Biochemist: The binder, a nanobody, covers a mostly helical surface of a bacterial DUF1636 domain-containing protein, along with some neighbouring loops.

The target's sequence is: MYTIGLRYCGGCNPQIDRTRVVKDFREGIAKLETAVDITTDRSRAVDLLLLINGCEHACLEEDYSERDGPIISVEGLMVDRRPVEEDRISETLVEKIVRMISSSAH

The starting nanobody is: QVQLVESGGGLVQPGGSLRLSCVASGFTDSSTIDNWFRQAPGKEREFVAGVFGPNGPPYYADSVKGRFTVSRDDAKNTVYLQMNSLKPEDTGVYYCKRSGFFSDDELWGQGTQVTVSS

Modelled complex:
Amino acid sequence: MYTIGLRYCGGCNPQIDRTRVVKDFREGIAKLETAVDITTDRSRAVDLLLLINGCEHACLEEDYSERDGPIISVEGLMVDRRPVEEDRISETLVEKIVRMISSSAH
Amino acid sequence: QVQLVESGGGLVQPGGSLRLSCVASGFTDSSTIDNWFRQAPGKEREFVAGVFGPNGPPYYADSVKGRFTVSRDDAKNTVYLQMNSLKPEDTGVYYCKRSGFFSDDELWGQGTQVTVSS
Repeated sequence: MYTIGLRYCGGCNPQIDRTRVVKDFREGIAKLETAVDITTDRSRAVDLLLLINGCEHACLEEDYSERDGPIISVEGLMVDRRPVEEDRISETLVEKIVRMISSSAH
Repeated sequence: QVQLVESGGGLVQPGGSLRLSCVASGFTDSSTIDNWFRQAPGKEREFVAGVFGPNGPPYYADSVKGRFTVSRDDAKNTVYLQMNSLKPEDTGVYYCKRSGFFSDDELWGQGTQVTVSS
């Protein structure tokens, strides 16, 4: 089972509808039929941190580092600092996660 | 008008190989998720393998990893399942399913029988 930790930034003026992004992401992950668990519970160990920053300031990146494990960051209209149309953020996230799951067999 | 058609099933001895095809017609979404499922008599349908998008890597159930390979040919609008080192427990009806990523659209094939028996 692959566990994804969702984290939200609360402190900036959002450039995106984070609720819609996360909803589409959850629905897309479910369509993969893979054993993936998504949690906001900070006490749980996770295989990946998914940071949902509402804007380019990416405040959550100050709270997490490579020591916490692999990270994918949404920074407003960017994913891992690459520009993405708002309506394609969720698809981009699912694609990145499939690549990570497929490569994690080591 | 819009349908998936599986083919390539049959009777094979343990250790043998089969290649299943799933041909889609009429489905126009640019972002699709394609999954193979199987159902043995008296058991619930189970996930086998899948692929997301034209460039997404495949993903597999643990029971078939290393033996099965899923792939897509977008020019033929076809998804393949190459099954190697077949075992009696692989016996069942194999279904393909295509889902649109951004829509509620999903489509199932009618299934193709795979029987692995000595």

What is that surface like?

Structural biologist: It mixes charged and nonpolar side chains. One helical stretch presents the target's Gly28, Lys31 and Leu32, and another its Glu91, Val94, Glu95 and Val98. All structures and binding outcomes here come from a prediction model, and none from an assay. Numbering runs sequentially along each chain, without an antibody scheme.

Biochemist: What happens with G100P and F101V together, in the binder's CDR3?

Structural biologist: The mutant is predicted to bind far worse. Originally both backbones hydrogen bond to the target's Lys31, and the Phe101 ring rests against target Gly28, Ser90, Glu91 and Val94. Now the model finds no reliable placement. Proline restricts the backbone and valine removes the ring, so either could be responsible.

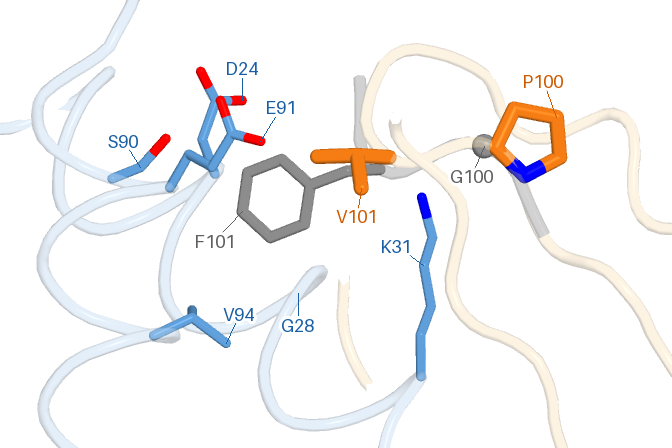
G100P and F101V on the earlier pose, near target Gly28, Lys31, Glu91 and Val94, with old side chains gray, new ones orange and target residues blue. In every panel, a dashed line is a polar contact in that particular model; the text goes by what most predictions agree on, which may be fewer bonds.

Biochemist: And D29E, in CDR1?

Structural biologist: Predicted affinity is essentially unchanged. Neither acid makes lasting contact with the target, so the extra methylene probably matters little. The starting design remains the current lead.

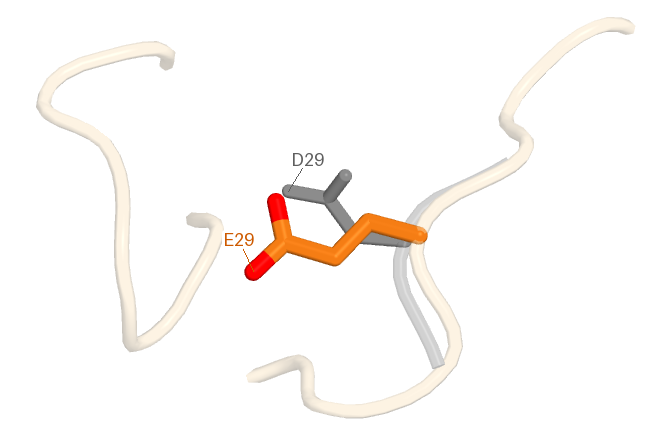
D29E, with no target residue near enough to draw.

Biochemist: What does F101A do?

Structural biologist: It underperforms badly in silico. Alanine cannot span the ring's footprint from target Gly28 to Val94, and no dependable complex emerges. Losing this side chain is damaging even with the binder's Gly100 intact.

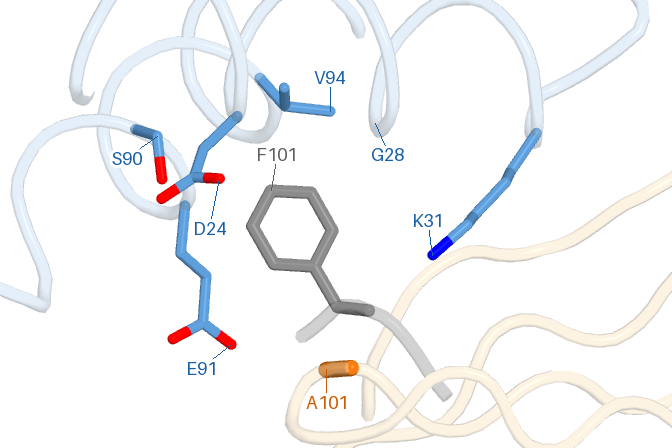
F101A on the earlier pose, near target Gly28, Lys31, Ser90, Glu91 and Val94.

Biochemist: How about F52Q, in CDR2?

Structural biologist: That mutant is much less likely to bind, by the model. Phe52 lies against the target's Glu91, Val94 and Glu95, whereas glutamine leaves the docking uncertain. A polar amide may be poorly suited to the nonpolar patch around Val94.

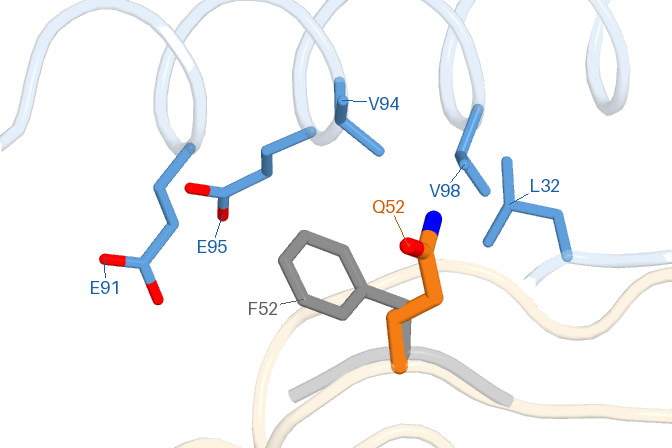
F52Q on the earlier pose, near target Leu32, Glu91, Val94, Glu95 and Val98.

Biochemist: And F101M?

Structural biologist: The predicted effect is strongly negative, and the binder has no settled position. Methionine is hydrophobic but flexible, which suggests that the surface by target Gly28 and Val94 needs the flat, rigid shape of the ring.

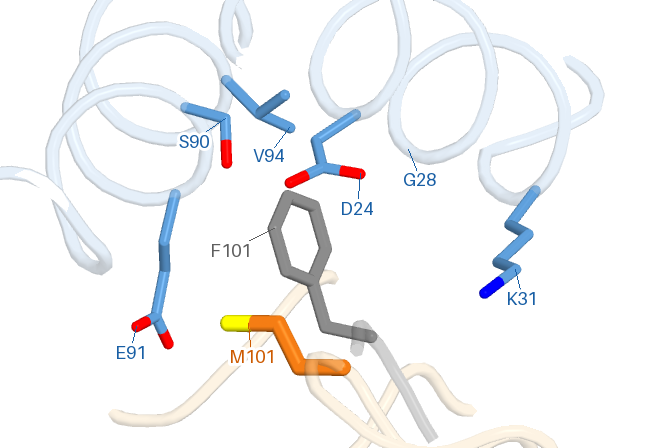
F101M on the earlier pose, near target Gly28, Lys31, Ser90, Glu91 and Val94.

Biochemist: What comes of F52V?

Structural biologist: Predicted affinity increases, making this the current lead. Valine gives up the ring's close contacts and only grazes target Leu32, Val94, Glu95 and Val98. Meanwhile, the binder's Ile33 reaches target Gly28, and its Ser99 meets target Lys31. A compact side chain may let its neighbours settle closer while staying nonpolar, unlike glutamine.

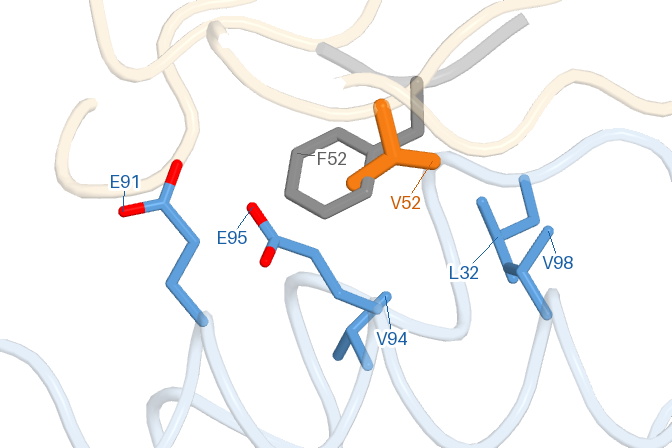
F52V, with target Leu32, Glu91, Val94, Glu95 and Val98.

Biochemist: With Val52 in place, what about S31I in CDR1?

Structural biologist: It is predicted to bind worse. In the current lead, the binder's Ser31 hydrogen bonds to target Arg88 and Glu91. Isoleucine touches both but has no hydroxyl to offer these charged partners. The newly gained contacts of binder Ile33 and Ser99 also disappear.

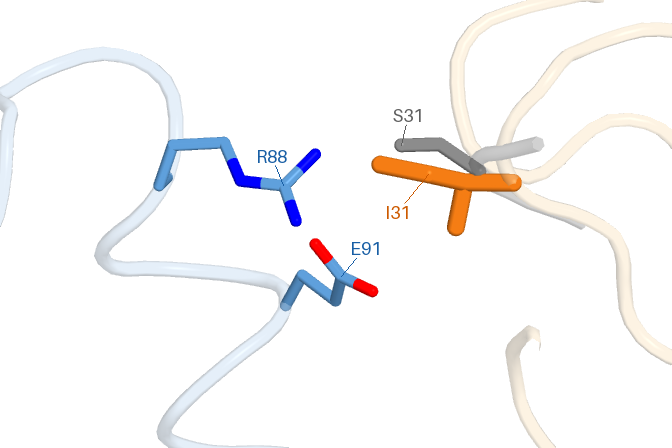
S31I, with target Arg88 and Glu91.

Biochemist: And P58Y in CDR2, combined with S99A in CDR3?

Structural biologist: Predicted affinity decreases sharply. Before, the Pro58 backbone hydrogen bonds to target Ser102 and Ser99 leans on target Lys31. Afterwards, no trustworthy arrangement appears. Removing proline might loosen CDR2, but the two replacements cannot be judged separately.

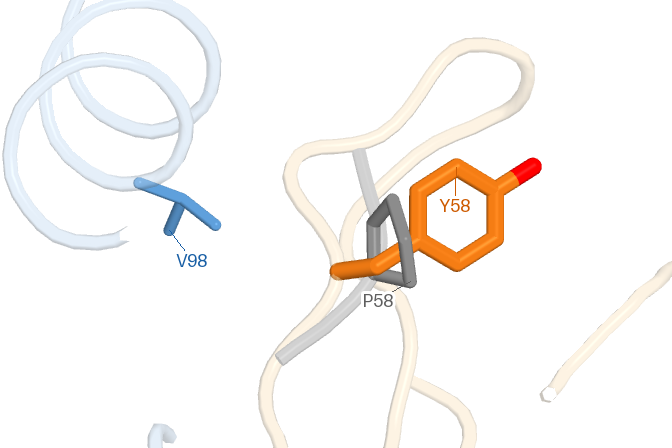
P58Y on the earlier pose, with target Val98.

Biochemist: How does S31G fare?

Structural biologist: It falls far short of the current lead in silico. Glycine loses the hydrogen bonds to target Arg88 and Glu91, and only brushes Glu91. Since both larger and smaller residues fare worse, the serine hydroxyl is probably what counts.

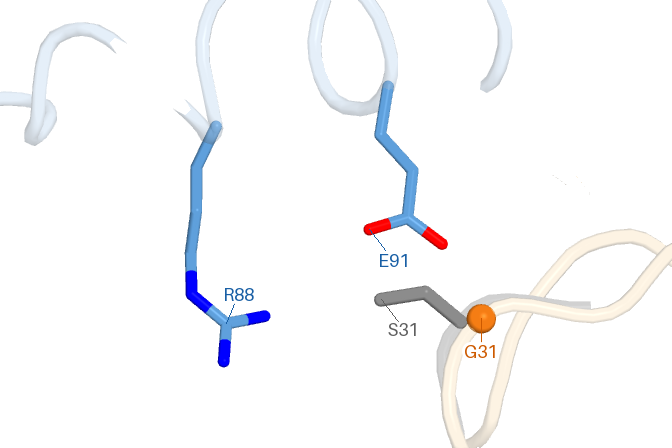
S31G, with target Arg88 and Glu91.

Biochemist: What about I33V, also in CDR1?

Structural biologist: This mutant outperforms the current lead in silico and takes its place. Isoleucine contacts target Gly28, Lys31 and Leu32, while valine keeps only Lys31. However, the binder's Val52 now sits firmly against target Leu32 and Val98, and its Pro54 meets target Glu91. Trimming one carbon seems to give CDR2 room to fit more snugly.

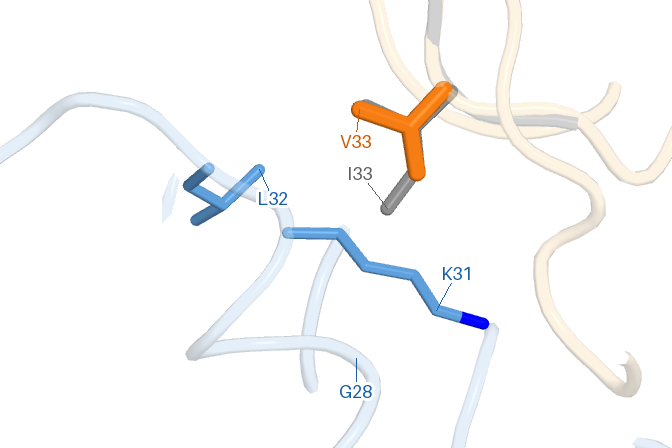
I33V, with target Gly28, Lys31 and Leu32.

Biochemist: On top of Val33 and Val52, what do P57H and G100V do?

Structural biologist: The predicted effect is heavily negative. His57 keeps proline's contacts with target Glu95 and Arg99 but loses Val98. Val100 loses glycine's backbone hydrogen bond to target Lys31, as does neighbouring Phe101, and the binder's Asn55 loses its backbone bond and close contact with target Glu95. Both loops are disturbed, so neither replacement can be singled out.

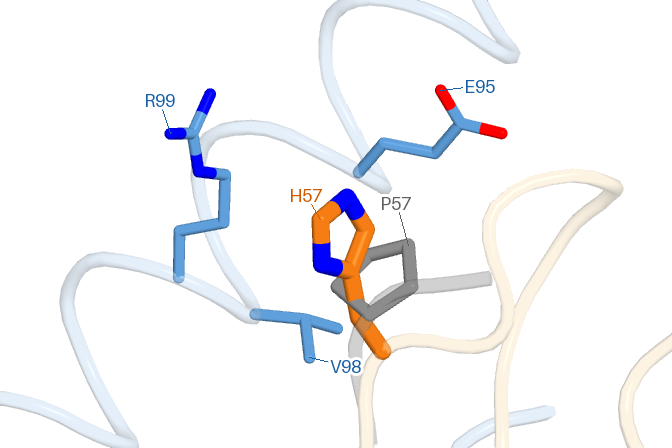
P57H, with target Glu95, Val98 and Arg99.

Biochemist: And F101Y?

Structural biologist: It is predicted to bind much worse. Tyrosine retains the phenylalanine contacts and adds hydrogen bonds to the backbone of target Asp24, Ser90 and Glu91, plus the Ser90 side chain. Those contacts do not explain the drop. Perhaps the hydroxyl crowds the site or is costly to strip of water. With alanine and methionine, this suggests a need for a plain aromatic ring.

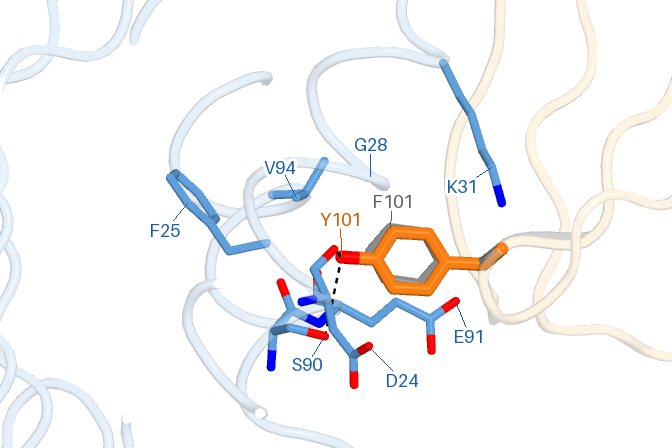
F101Y, with target Asp24, Phe25, Gly28, Lys31, Ser90, Glu91 and Val94.

Biochemist: What follows from P57G, in CDR2?

Structural biologist: A large decrease in predicted affinity. Proline nestles against target Glu95, Val98 and Arg99, but glycine merely skims Val98. The binder also loses contacts from Val52 to target Leu32 and Pro54 to target Glu91, and Asn55's hydrogen bond to target Glu95. Proline probably supplies both a contact surface and stiffness for the loop.

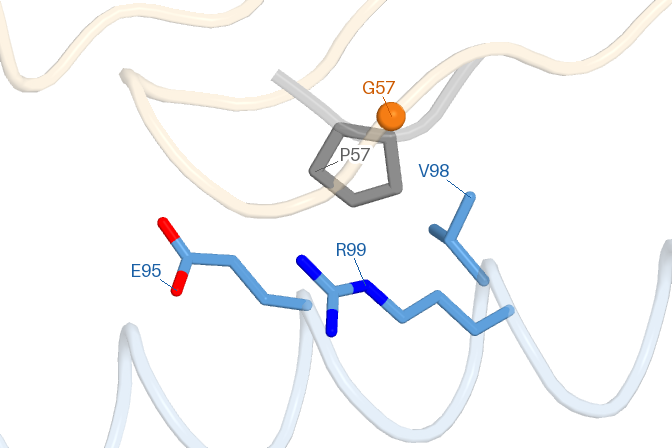
P57G, with target Glu95, Val98 and Arg99.

Biochemist: And S103Y, in CDR3?

Structural biologist: By the model, it is less likely to bind. The backbone hydrogen bond to target Lys31 survives, and the binder's Asn35 gains contact with target Glu33. The ring finds no partner of its own, but the contacts leave the decline unexplained.

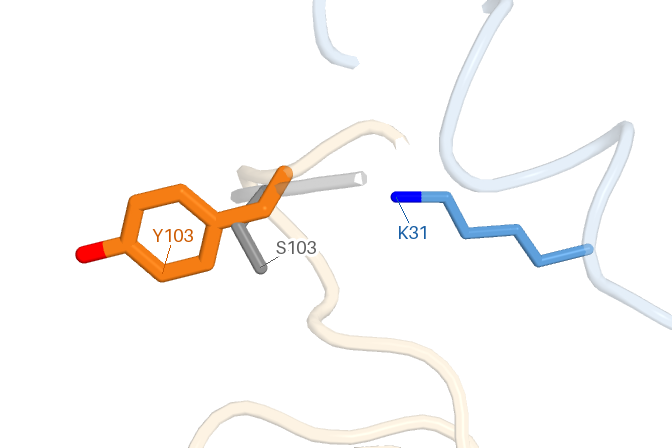
S103Y, with target Lys31.

Biochemist: What about G56A in CDR2 with F102Y in CDR3?

Structural biologist: The pair is predicted to bind better and becomes the current lead. Ala56, like glycine, hardly reaches target Glu95. Tyr102 keeps phenylalanine's contact with target Glu91, extends to Asp24, and hydrogen bonds to the backbone of Asp87 and Glu91. Those bonds could help, but alanine could also steady CDR2, and neither replacement appears alone.

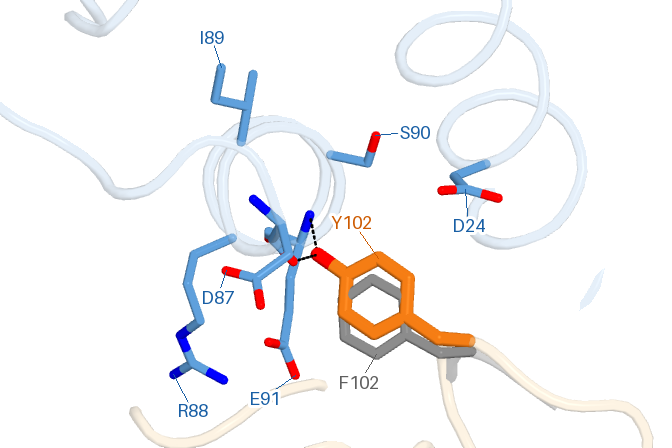
F102Y, with target Asp24, Asp87, Arg88, Ser90 and Glu91.

Biochemist: With those two carried forward, how does P54T do in CDR2?

Structural biologist: The predicted effect is neutral, so proline stays. Its contact with target Glu91 gives way to backbone hydrogen bonds to Glu91 and Glu95, and a side-chain bond to Glu91. These may simply offset the loss of proline's fit and rigidity.

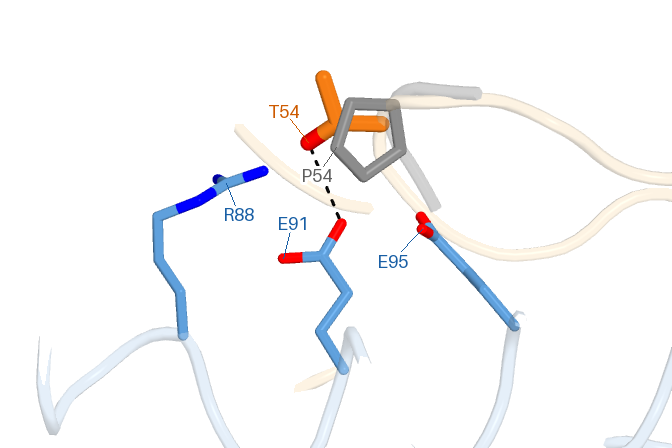
P54T, with target Arg88, Glu91 and Glu95.

Biochemist: And P54K?

Structural biologist: It performs about level with the current lead in silico and is not kept. Lysine trades the target Glu91 contact for a backbone hydrogen bond to Glu95, while the binder's framework Phe47 gains contact with target Thr34. No salt bridge forms despite the nearby acids, and the position seems tolerant.

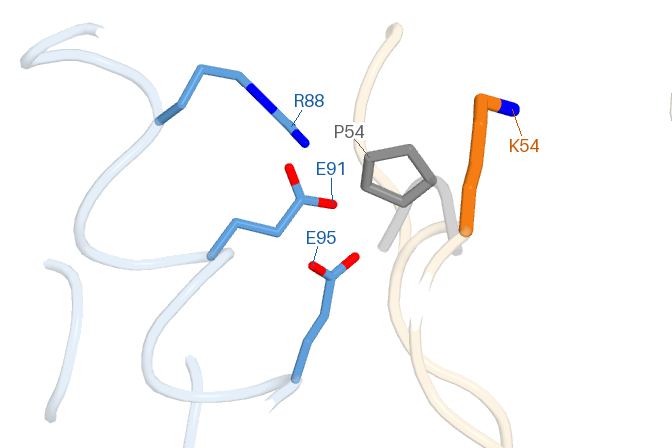
P54K, with target Arg88, Glu91 and Glu95.

Biochemist: What does G53S do, next door?

Structural biologist: Predicted affinity decreases. Glycine only grazes target Glu91 and Glu95, whereas serine presses against Glu95 and hydrogen bonds to it. Binder Asn55 gains a backbone bond to target Arg99, and Ala56 meets target Glu95 and Val98. But Val52 loses target Leu32 and Val98, and Pro54 loses Glu91. The added side chain seems to rearrange CDR2 at the expense of more useful nonpolar contacts.

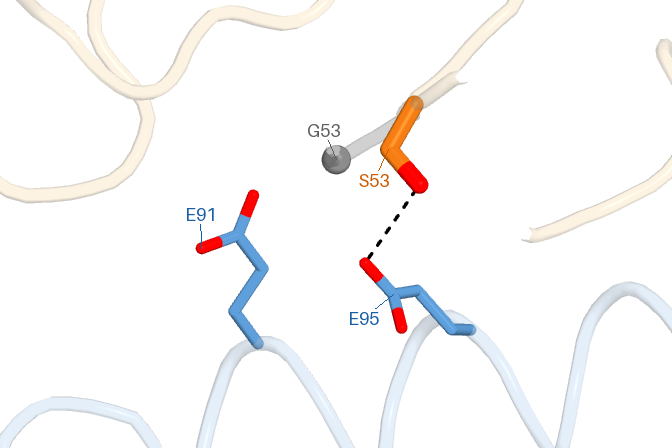
G53S, with target Glu91 and Glu95.

Biochemist: And P54T together with P57V?

Structural biologist: This mutant is far less likely to bind, by the model. The binder shifts, neither position keeps a lasting hold on the target helix around Glu95, and the backbone bond from binder Pro58 to target Ser102 is lost. Since P54T alone is neutral, P57V is the likelier cause, at least in this combination.

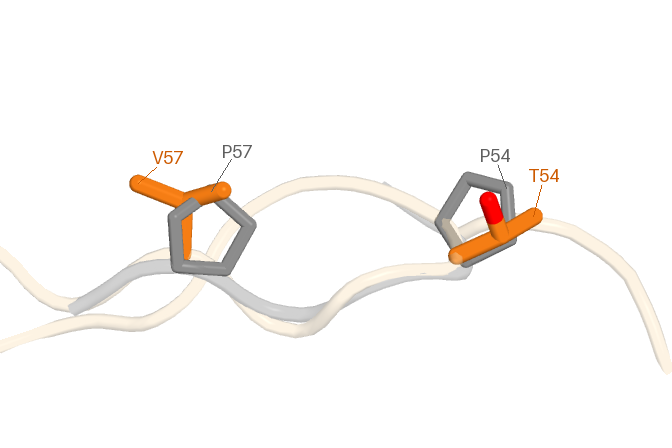
P54T and P57V, with the old binder laid onto the new pose and no target residue near enough to draw.

Biochemist: Which design comes out best overall?

Structural biologist: The one carrying I33V, F52V, G56A and F102Y. It is predicted to bind far better than the start, and the model is confident about its interface.

Its sequence is: QVQLVESGGGLVQPGGSLRLSCVASGFTDSSTVDNWFRQAPGKEREFVAGVVGPNAPPYYADSVKGRFTVSRDDAKNTVYLQMNSLKPEDTGVYYCKRSGFYSDDELWGQGTQVTVSS

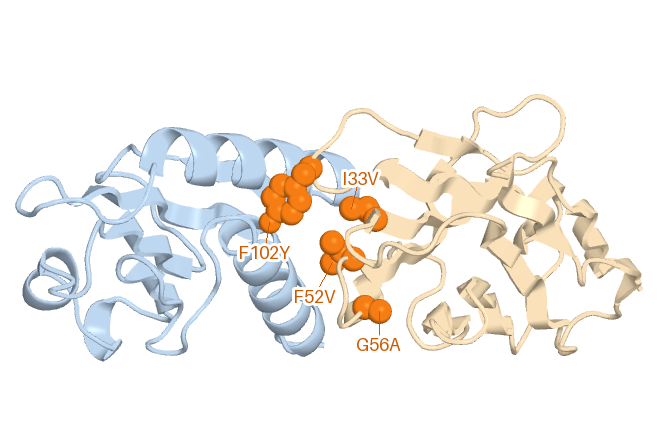
The final complex, with the target pale blue, the binder pale orange and side chains that differ from the start as orange spheres.

Biochemist: So what does this target want from a binder?

Structural biologist: The predictions favor phenylalanine at binder position 101, lying between target Gly28 and Val94, with the surrounding CDR3 backbone hydrogen bonding to target Lys31. They favor compact valines at binder positions 33 and 52, the latter covering target Leu32, Val94 and Val98. Binder Ser31 offers a hydroxyl to target Arg88 and Glu91, and binder Pro57 fits against target Glu95, Val98 and Arg99. Tyr102 and Ala56 are favored as a pair, while binder positions 29 and 54 accept the alternatives tried.

The predictions argue against removing the Ser31 hydroxyl, replacing Phe101 or Pro57, or introducing glutamine at 52, serine at 53 or tyrosine at 103. Extra hydrogen bonds do not guarantee higher predicted affinity here, and they are best not bought at the cost of a snug nonpolar fit.